A tyrosine near the N-terminus of Diphthamide biosynthesis protein 3 is the landmark of this binding site, with acidic residues and a proline-rich stretch for company. Our binder is a nanobody, numbered sequentially along its chain, as is the target. Every structure and binding effect here is a model's prediction, not an experimental finding.

The target: MSYDDVEIEDMEWNEELQAYTYPCPCGDLFQITKDDLKLGEEIARCPSCSLYITVIYNIEDFSDHNRNNKPLQPSNPQSLTVA

The starting nanobody: QVQLQESGGGLVQAGGSLRLSCAASGSFDRLIVEGWYRQAPGKEREFVAGISSSGSTAYADSVKGRFTISRDNAKNTVYLQMNSLKPEDTAVYYCAVTVRYYYGSSGSGKTTEQYWGQGTQVTVSS

Structure prediction before any mutation:
């Protein structure tokens, strides 16, 4: 069972790792790479303990082919409801 | 800034119970992690129990079934109910919080800070 459900907007982006991070109670960081997010992965795991979190995000925001097809509207209501 | 005030430690015989409290005060934009940690003599500090902002709990294997973490949001206080105590539970117990502060635009100006209590001694005699 995941420790928490975390919206990706609340995670910290690490440009060098190309991964989002979030504090783990054990003192380390939950991590999920951008590549994993593009594949639909929802689990960010802690490298030091067995805890994990479920990451809430819209996979279409991470698809390279969808970047050119996004509508002119500034927001996606489905992203708000997934929050 | 967040301040943590721990209470409830003491000396207890094996098989007994204690309830630790950690009252938090101060300000932050978001609570990320709140939990209890302990350090026995000659050992590294270890995770004991945590409670997420949504109320989900996690426990170290050594305390599962014996310890229960809970939160009273109205009092900004976290509790650790410790039952069936064993001599190996003897340690200094610390509460800690990890919080978020936002500056400027969302996500672009945020910091994450961790605060610790002073610790409270729990001694379990055989």

At the outset, the nanobody's CDR2 loop lies against the target's Tyr3 and Asp4, CDR1 and the framework cover Tyr22 to Cys26, and CDR3 reaches Glu9 to Glu12. Each variant is built on and compared with the best design so far, the template.

The first variant pairs I32F with K110N. In CDR1, Ile32 packs on the target's Tyr22 and Pro23, while Lys110 in CDR3 hydrogen-bonds to the backbone of Glu9 and Met11 and rests against Glu12. Predicted binding goes down, and the model cannot place the variant with confidence. A bulkier ring or the lost positive charge could be responsible.

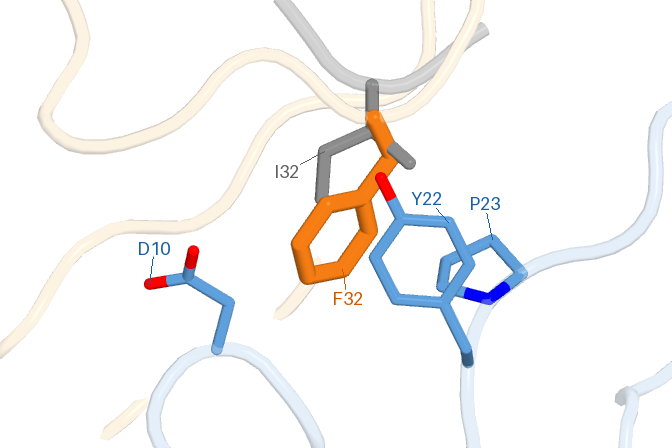
I32F beside the target's Asp10, Tyr22 and Pro23, with the old side chain in gray, the new one in orange and target residues in blue. Here and below, any dashes link polar atoms that lie close in one sampled model; the text goes by what most predictions agree on, which may be fewer bonds.

Next come S53R and T98E. Ser53 in CDR2 only grazes the target's Asp4, and Thr98 in CDR3 packs on Pro23. This variant is dropped, as it is predicted to bind worse. Again there is no reliable pose. Glutamate seems an awkward neighbor for a proline ring, but the two edits cannot be separated.

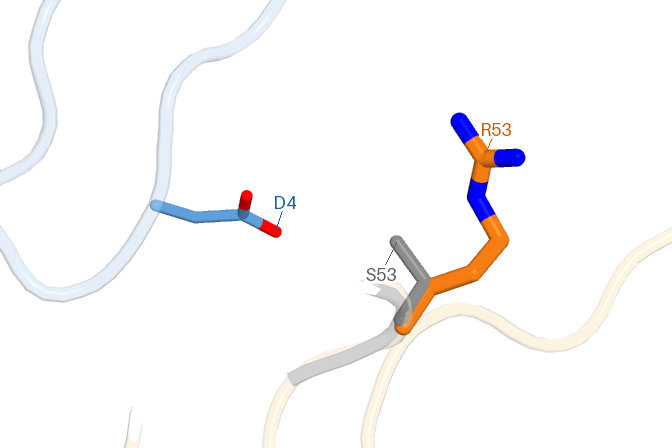
S53R near the target's Asp4, with the variant laid onto the template's pose.

S56R changes a CDR2 serine that packs on the target's Tyr3. Predicted affinity increases, and this becomes the template. Arg56 keeps the Tyr3 contact, packs on Met1, hydrogen-bonds to Ser2's side chain and backbone, and forms a salt bridge with Asp5. Its reach and charge probably outweigh the loss of Lys110's bond to Glu9.

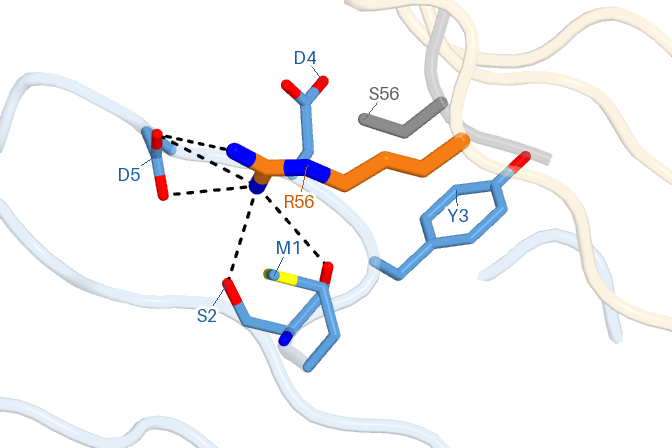
S56R with the target's Met1 through Asp5.

K110R replaces the CDR3 lysine, which now bonds only to the backbone of the target's Met11. The computed outcome is a gain, and the edit is carried forward. Arg110 bonds to the backbone of both Glu9 and Met11 and makes a salt bridge with Glu12, likely because its guanidinium group can serve several partners at once. Elsewhere, the binder's Tyr102 picks up Pro74, while Thr98 leaves Pro23.

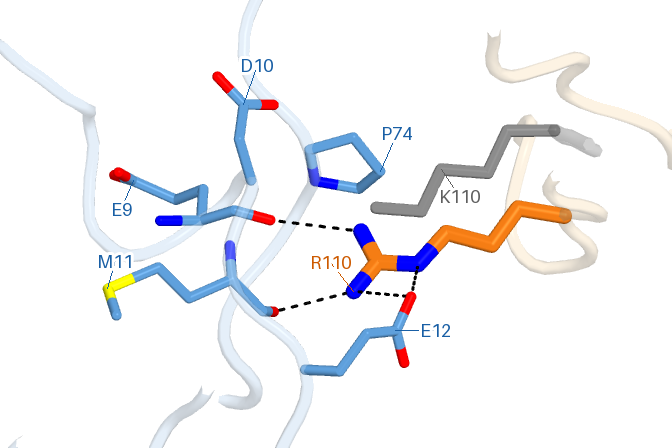
K110R with the target's Glu9 through Glu12 and Pro74.

S53G removes a CDR2 side chain that, in this template, hydrogen-bonds to the target's Asp4. In the model, the binder appears to hold on far less tightly. Gly53 hardly reaches Asp4. The missing hydroxyl is the likely cause, and glycine may also loosen the loop.

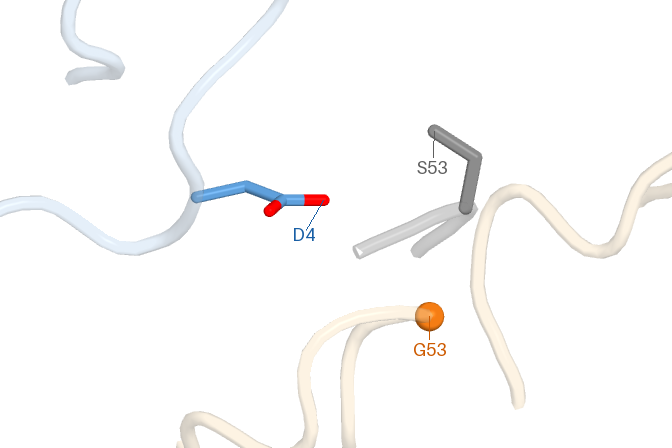
S53G beside the target's Asp4.

V33T edits a CDR1 valine that packs on the target's Pro23 and Pro25. Predicted binding goes up, giving a new template. Threonine is about the same size and keeps the Pro25 contact, but adds a hydrogen bond to Tyr3, which plausibly explains the gain. The binder's Thr98 also returns to Pro23.

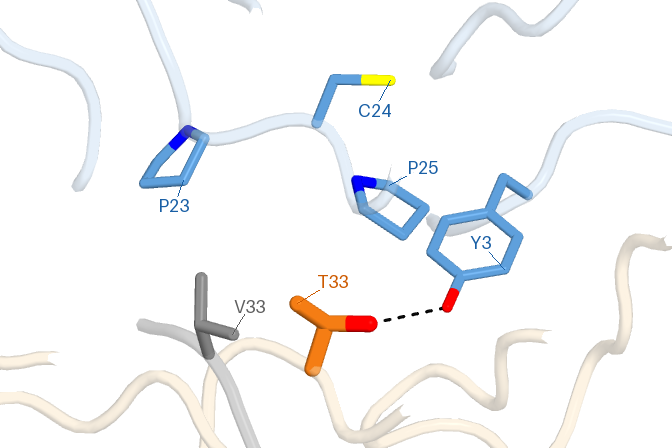
V33T with the target's Tyr3, Pro23, Cys24 and Pro25.

F28Y adds a hydroxyl to a CDR1 ring with no lasting target contact. The prediction is no gain, no loss, so the template stays. Tyr28 finds no steady partner either.

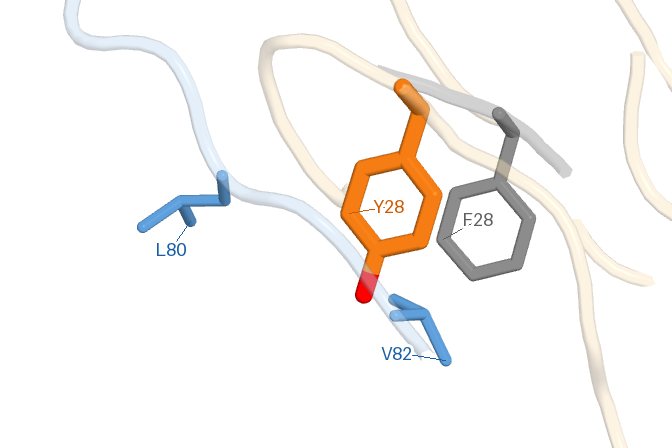
F28Y with the target's Leu80 and Val82.

R56T swaps out the CDR2 arginine that engages the target's Met1, Ser2, Tyr3 and Asp5. Computed affinity decreases relative to the template. Thr56 still packs on Met1 and Tyr3, but the hydrogen bonds and salt bridge are gone, presumably because it is short and uncharged.

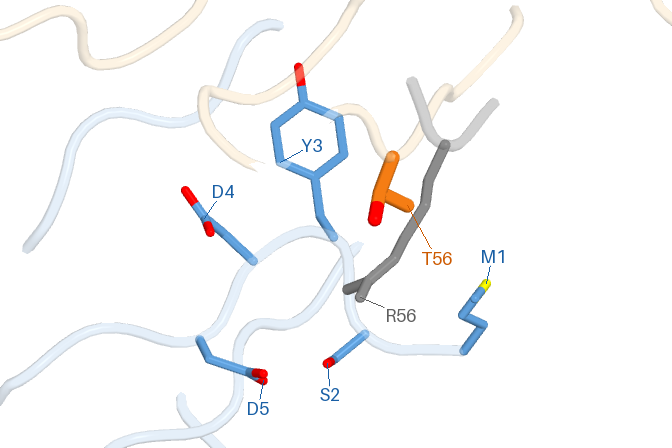
R56T with the target's Met1 through Asp5.

R56S trades the same arginine, with the same contacts, for the original serine. The predicted outcome is a large loss. Ser56 touches only the target's Tyr3. The order at this position, arginine over threonine over serine, suggests that both the polar bonds and the packing on Met1 count.

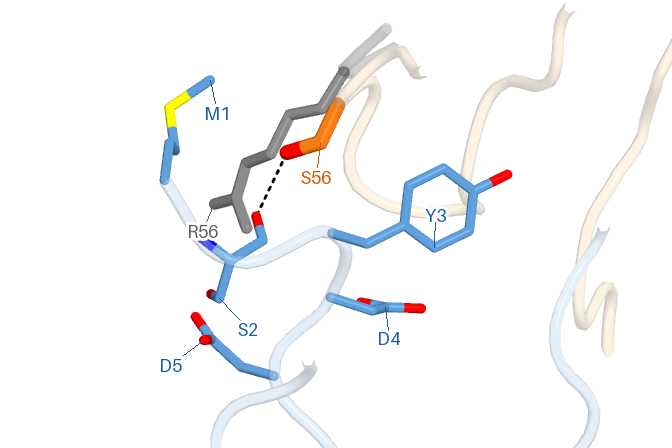
R56S with the target's Met1 through Asp5.

S52V alters a CDR2 serine that packs on the target's Tyr3 and Asp4 and hydrogen-bonds with Tyr3, backbone included. The variant is expected to bind far less tightly. Val52 keeps the packing but loses the hydrogen bonds, and the binder's Ser53 and Ser54 both let go of Asp4. A small polar residue here seems to position the whole loop.

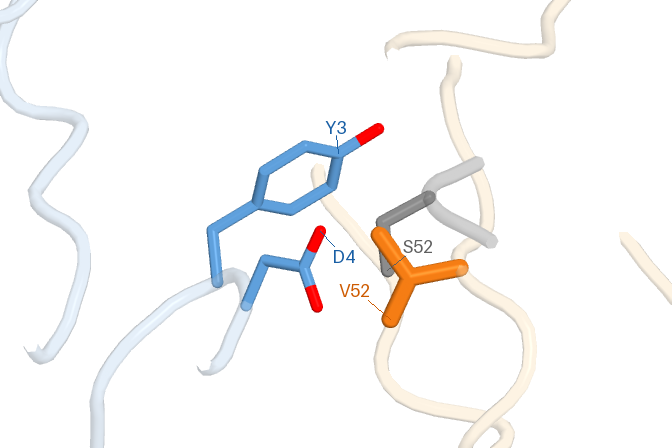
S52V beside the target's Tyr3 and Asp4.

T98W and T112I arrive together in CDR3, where Thr98 packs on the target's Pro23 and Thr112 just brushes it. Modelled binding goes up, and both edits join the template. Trp98 packs on Pro23, and Ile112 on both Pro23 and Glu12, although the binder's Arg30 and Arg110 stop packing on Asp10. More nonpolar surface around the proline is a reasonable explanation, but neither edit can claim the credit alone.

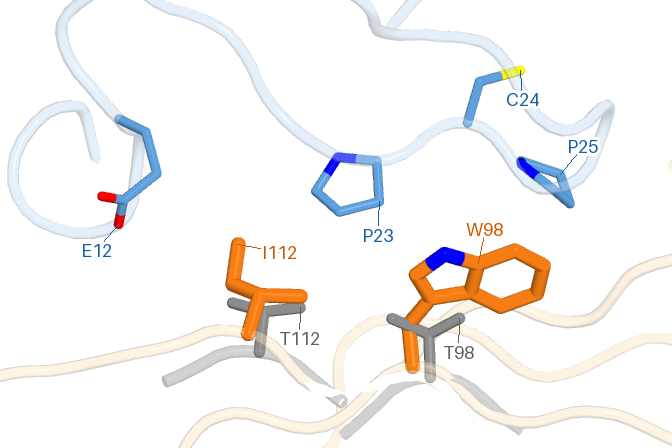
T98W and T112I with the target's Glu12, Pro23, Cys24 and Pro25.

Another pair is G50W with R110M. Gly50 in CDR2 lies at the edge of contact with the target's Tyr3 and Pro25, while Arg110 holds Glu9, Met11 and Glu12. This variant is predicted to bind far worse and is dropped. No dependable pose emerges. Tryptophan may not fit where glycine sat, and methionine cannot replace arginine's polar bonds, so either could be at fault.

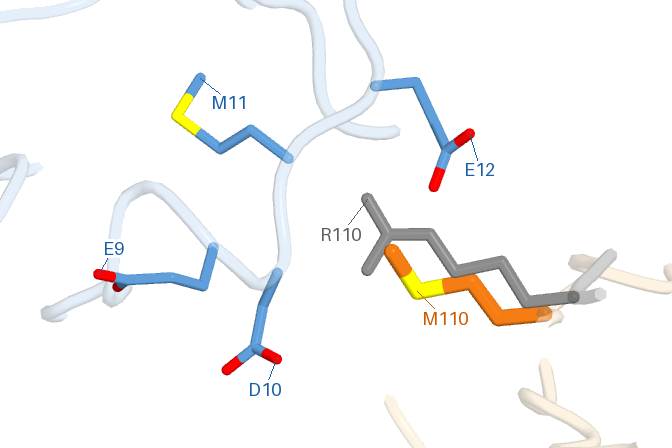
R110M near the target's Glu9 through Glu12, with the variant laid onto the template's pose.

S54T adds a methyl group to a CDR2 serine that hydrogen-bonds to the target's Asp4. Predicted affinity is roughly maintained, and the template keeps its serine. Thr54 makes the same bond, so the hydroxyl is probably what matters.

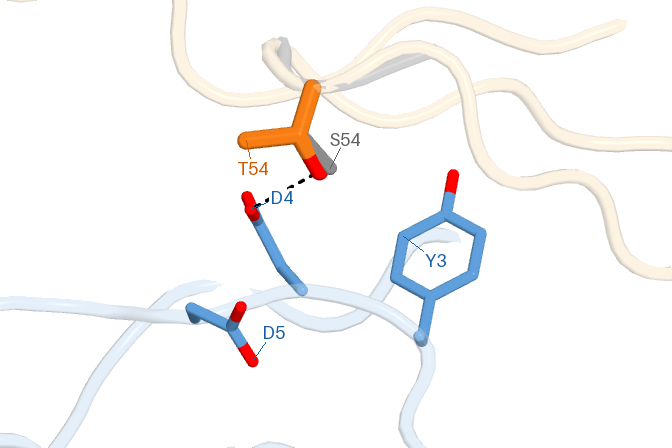
S54T with the target's Tyr3, Asp4 and Asp5, the template laid onto the new pose.

S52D returns to the CDR2 serine nestled against the target's Tyr3 and Asp4. The computed result is a large loss. Asp52 packs on Pro25 but puts its negative charge close to Asp4, and the pose shifts. The binder's Thr33 and Ile51 lose their bonds to Tyr3, and Tyr37 loses its bond to Pro25's backbone. Repulsion probably adds to the cost, also seen with valine, of losing the serine's hydrogen bonds.

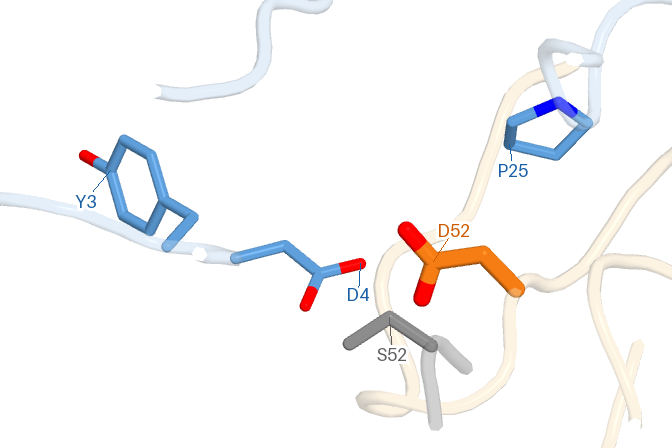
S52D with the target's Tyr3, Asp4 and Pro25.

E34D shortens a CDR1 glutamate that scarcely touches the target's Tyr3. The binder is predicted to hold on about as tightly, and the template is unchanged. Asp34 is just as peripheral. The pose shifts, for reasons the contacts do not reveal.

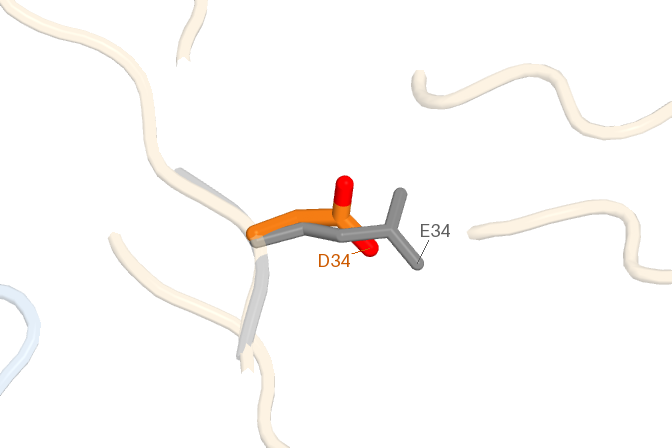
E34D, with no target residue close enough to be drawn.

R100T replaces a CDR3 arginine that bonds to the backbone of the target's Asp10 and forms a salt bridge with Glu12. Predicted binding stays about put, so the edit is not adopted. Thr100 has no steady contact, and the binder's Arg110 also loses its bridge to Glu12. New hydrogen bonds, from the binder's Arg30 to Tyr22 and Tyr102 to Asp10, may compensate.

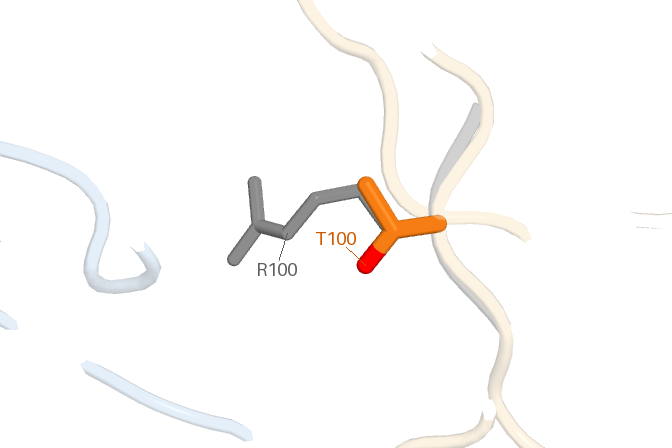
R100T, with the template laid onto the new pose and no target residue close enough to be drawn.

The best design overall carries V33T, S56R, T98W, K110R and T112I. It is predicted to bind far better than the starting nanobody, with a confidently modelled interface.

Its sequence: QVQLQESGGGLVQAGGSLRLSCAASGSFDRLITEGWYRQAPGKEREFVAGISSSGRTAYADSVKGRFTISRDNAKNTVYLQMNSLKPEDTAVYYCAVWVRYYYGSSGSGRTIEQYWGQGTQVTVSS

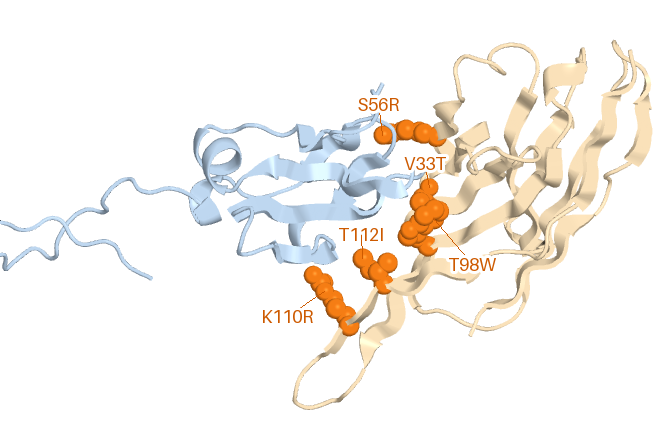
The final complex, with the target in pale blue, the binder in pale orange and the side chains that differ from the start as orange spheres.

For the target's N-terminal stretch, the predictions favor a well-placed set of hydrogen bonds. Tyr3 and Asp4 call for serines at binder positions 52 and 53, serine or threonine at 54, and a threonine at 33. A long, positive arginine at 56 spans Met1 to Asp5.

Around the target's Pro23 and Pro25, the predictions favor nonpolar cover from the binder's Ile32, Tyr37, Phe47 and the Trp98 and Ile112 pair, though none of these was tested alone. The stretch from Glu9 to Glu12 prefers arginine to lysine at binder position 110, while Arg30 keeps a salt bridge with Asp10. Positions 28, 34 and 100 tolerate the substitutions tried.

The clearest things to avoid, by these predictions, are valine or aspartate at binder position 52, glycine at 53 and a short, neutral side chain at 56.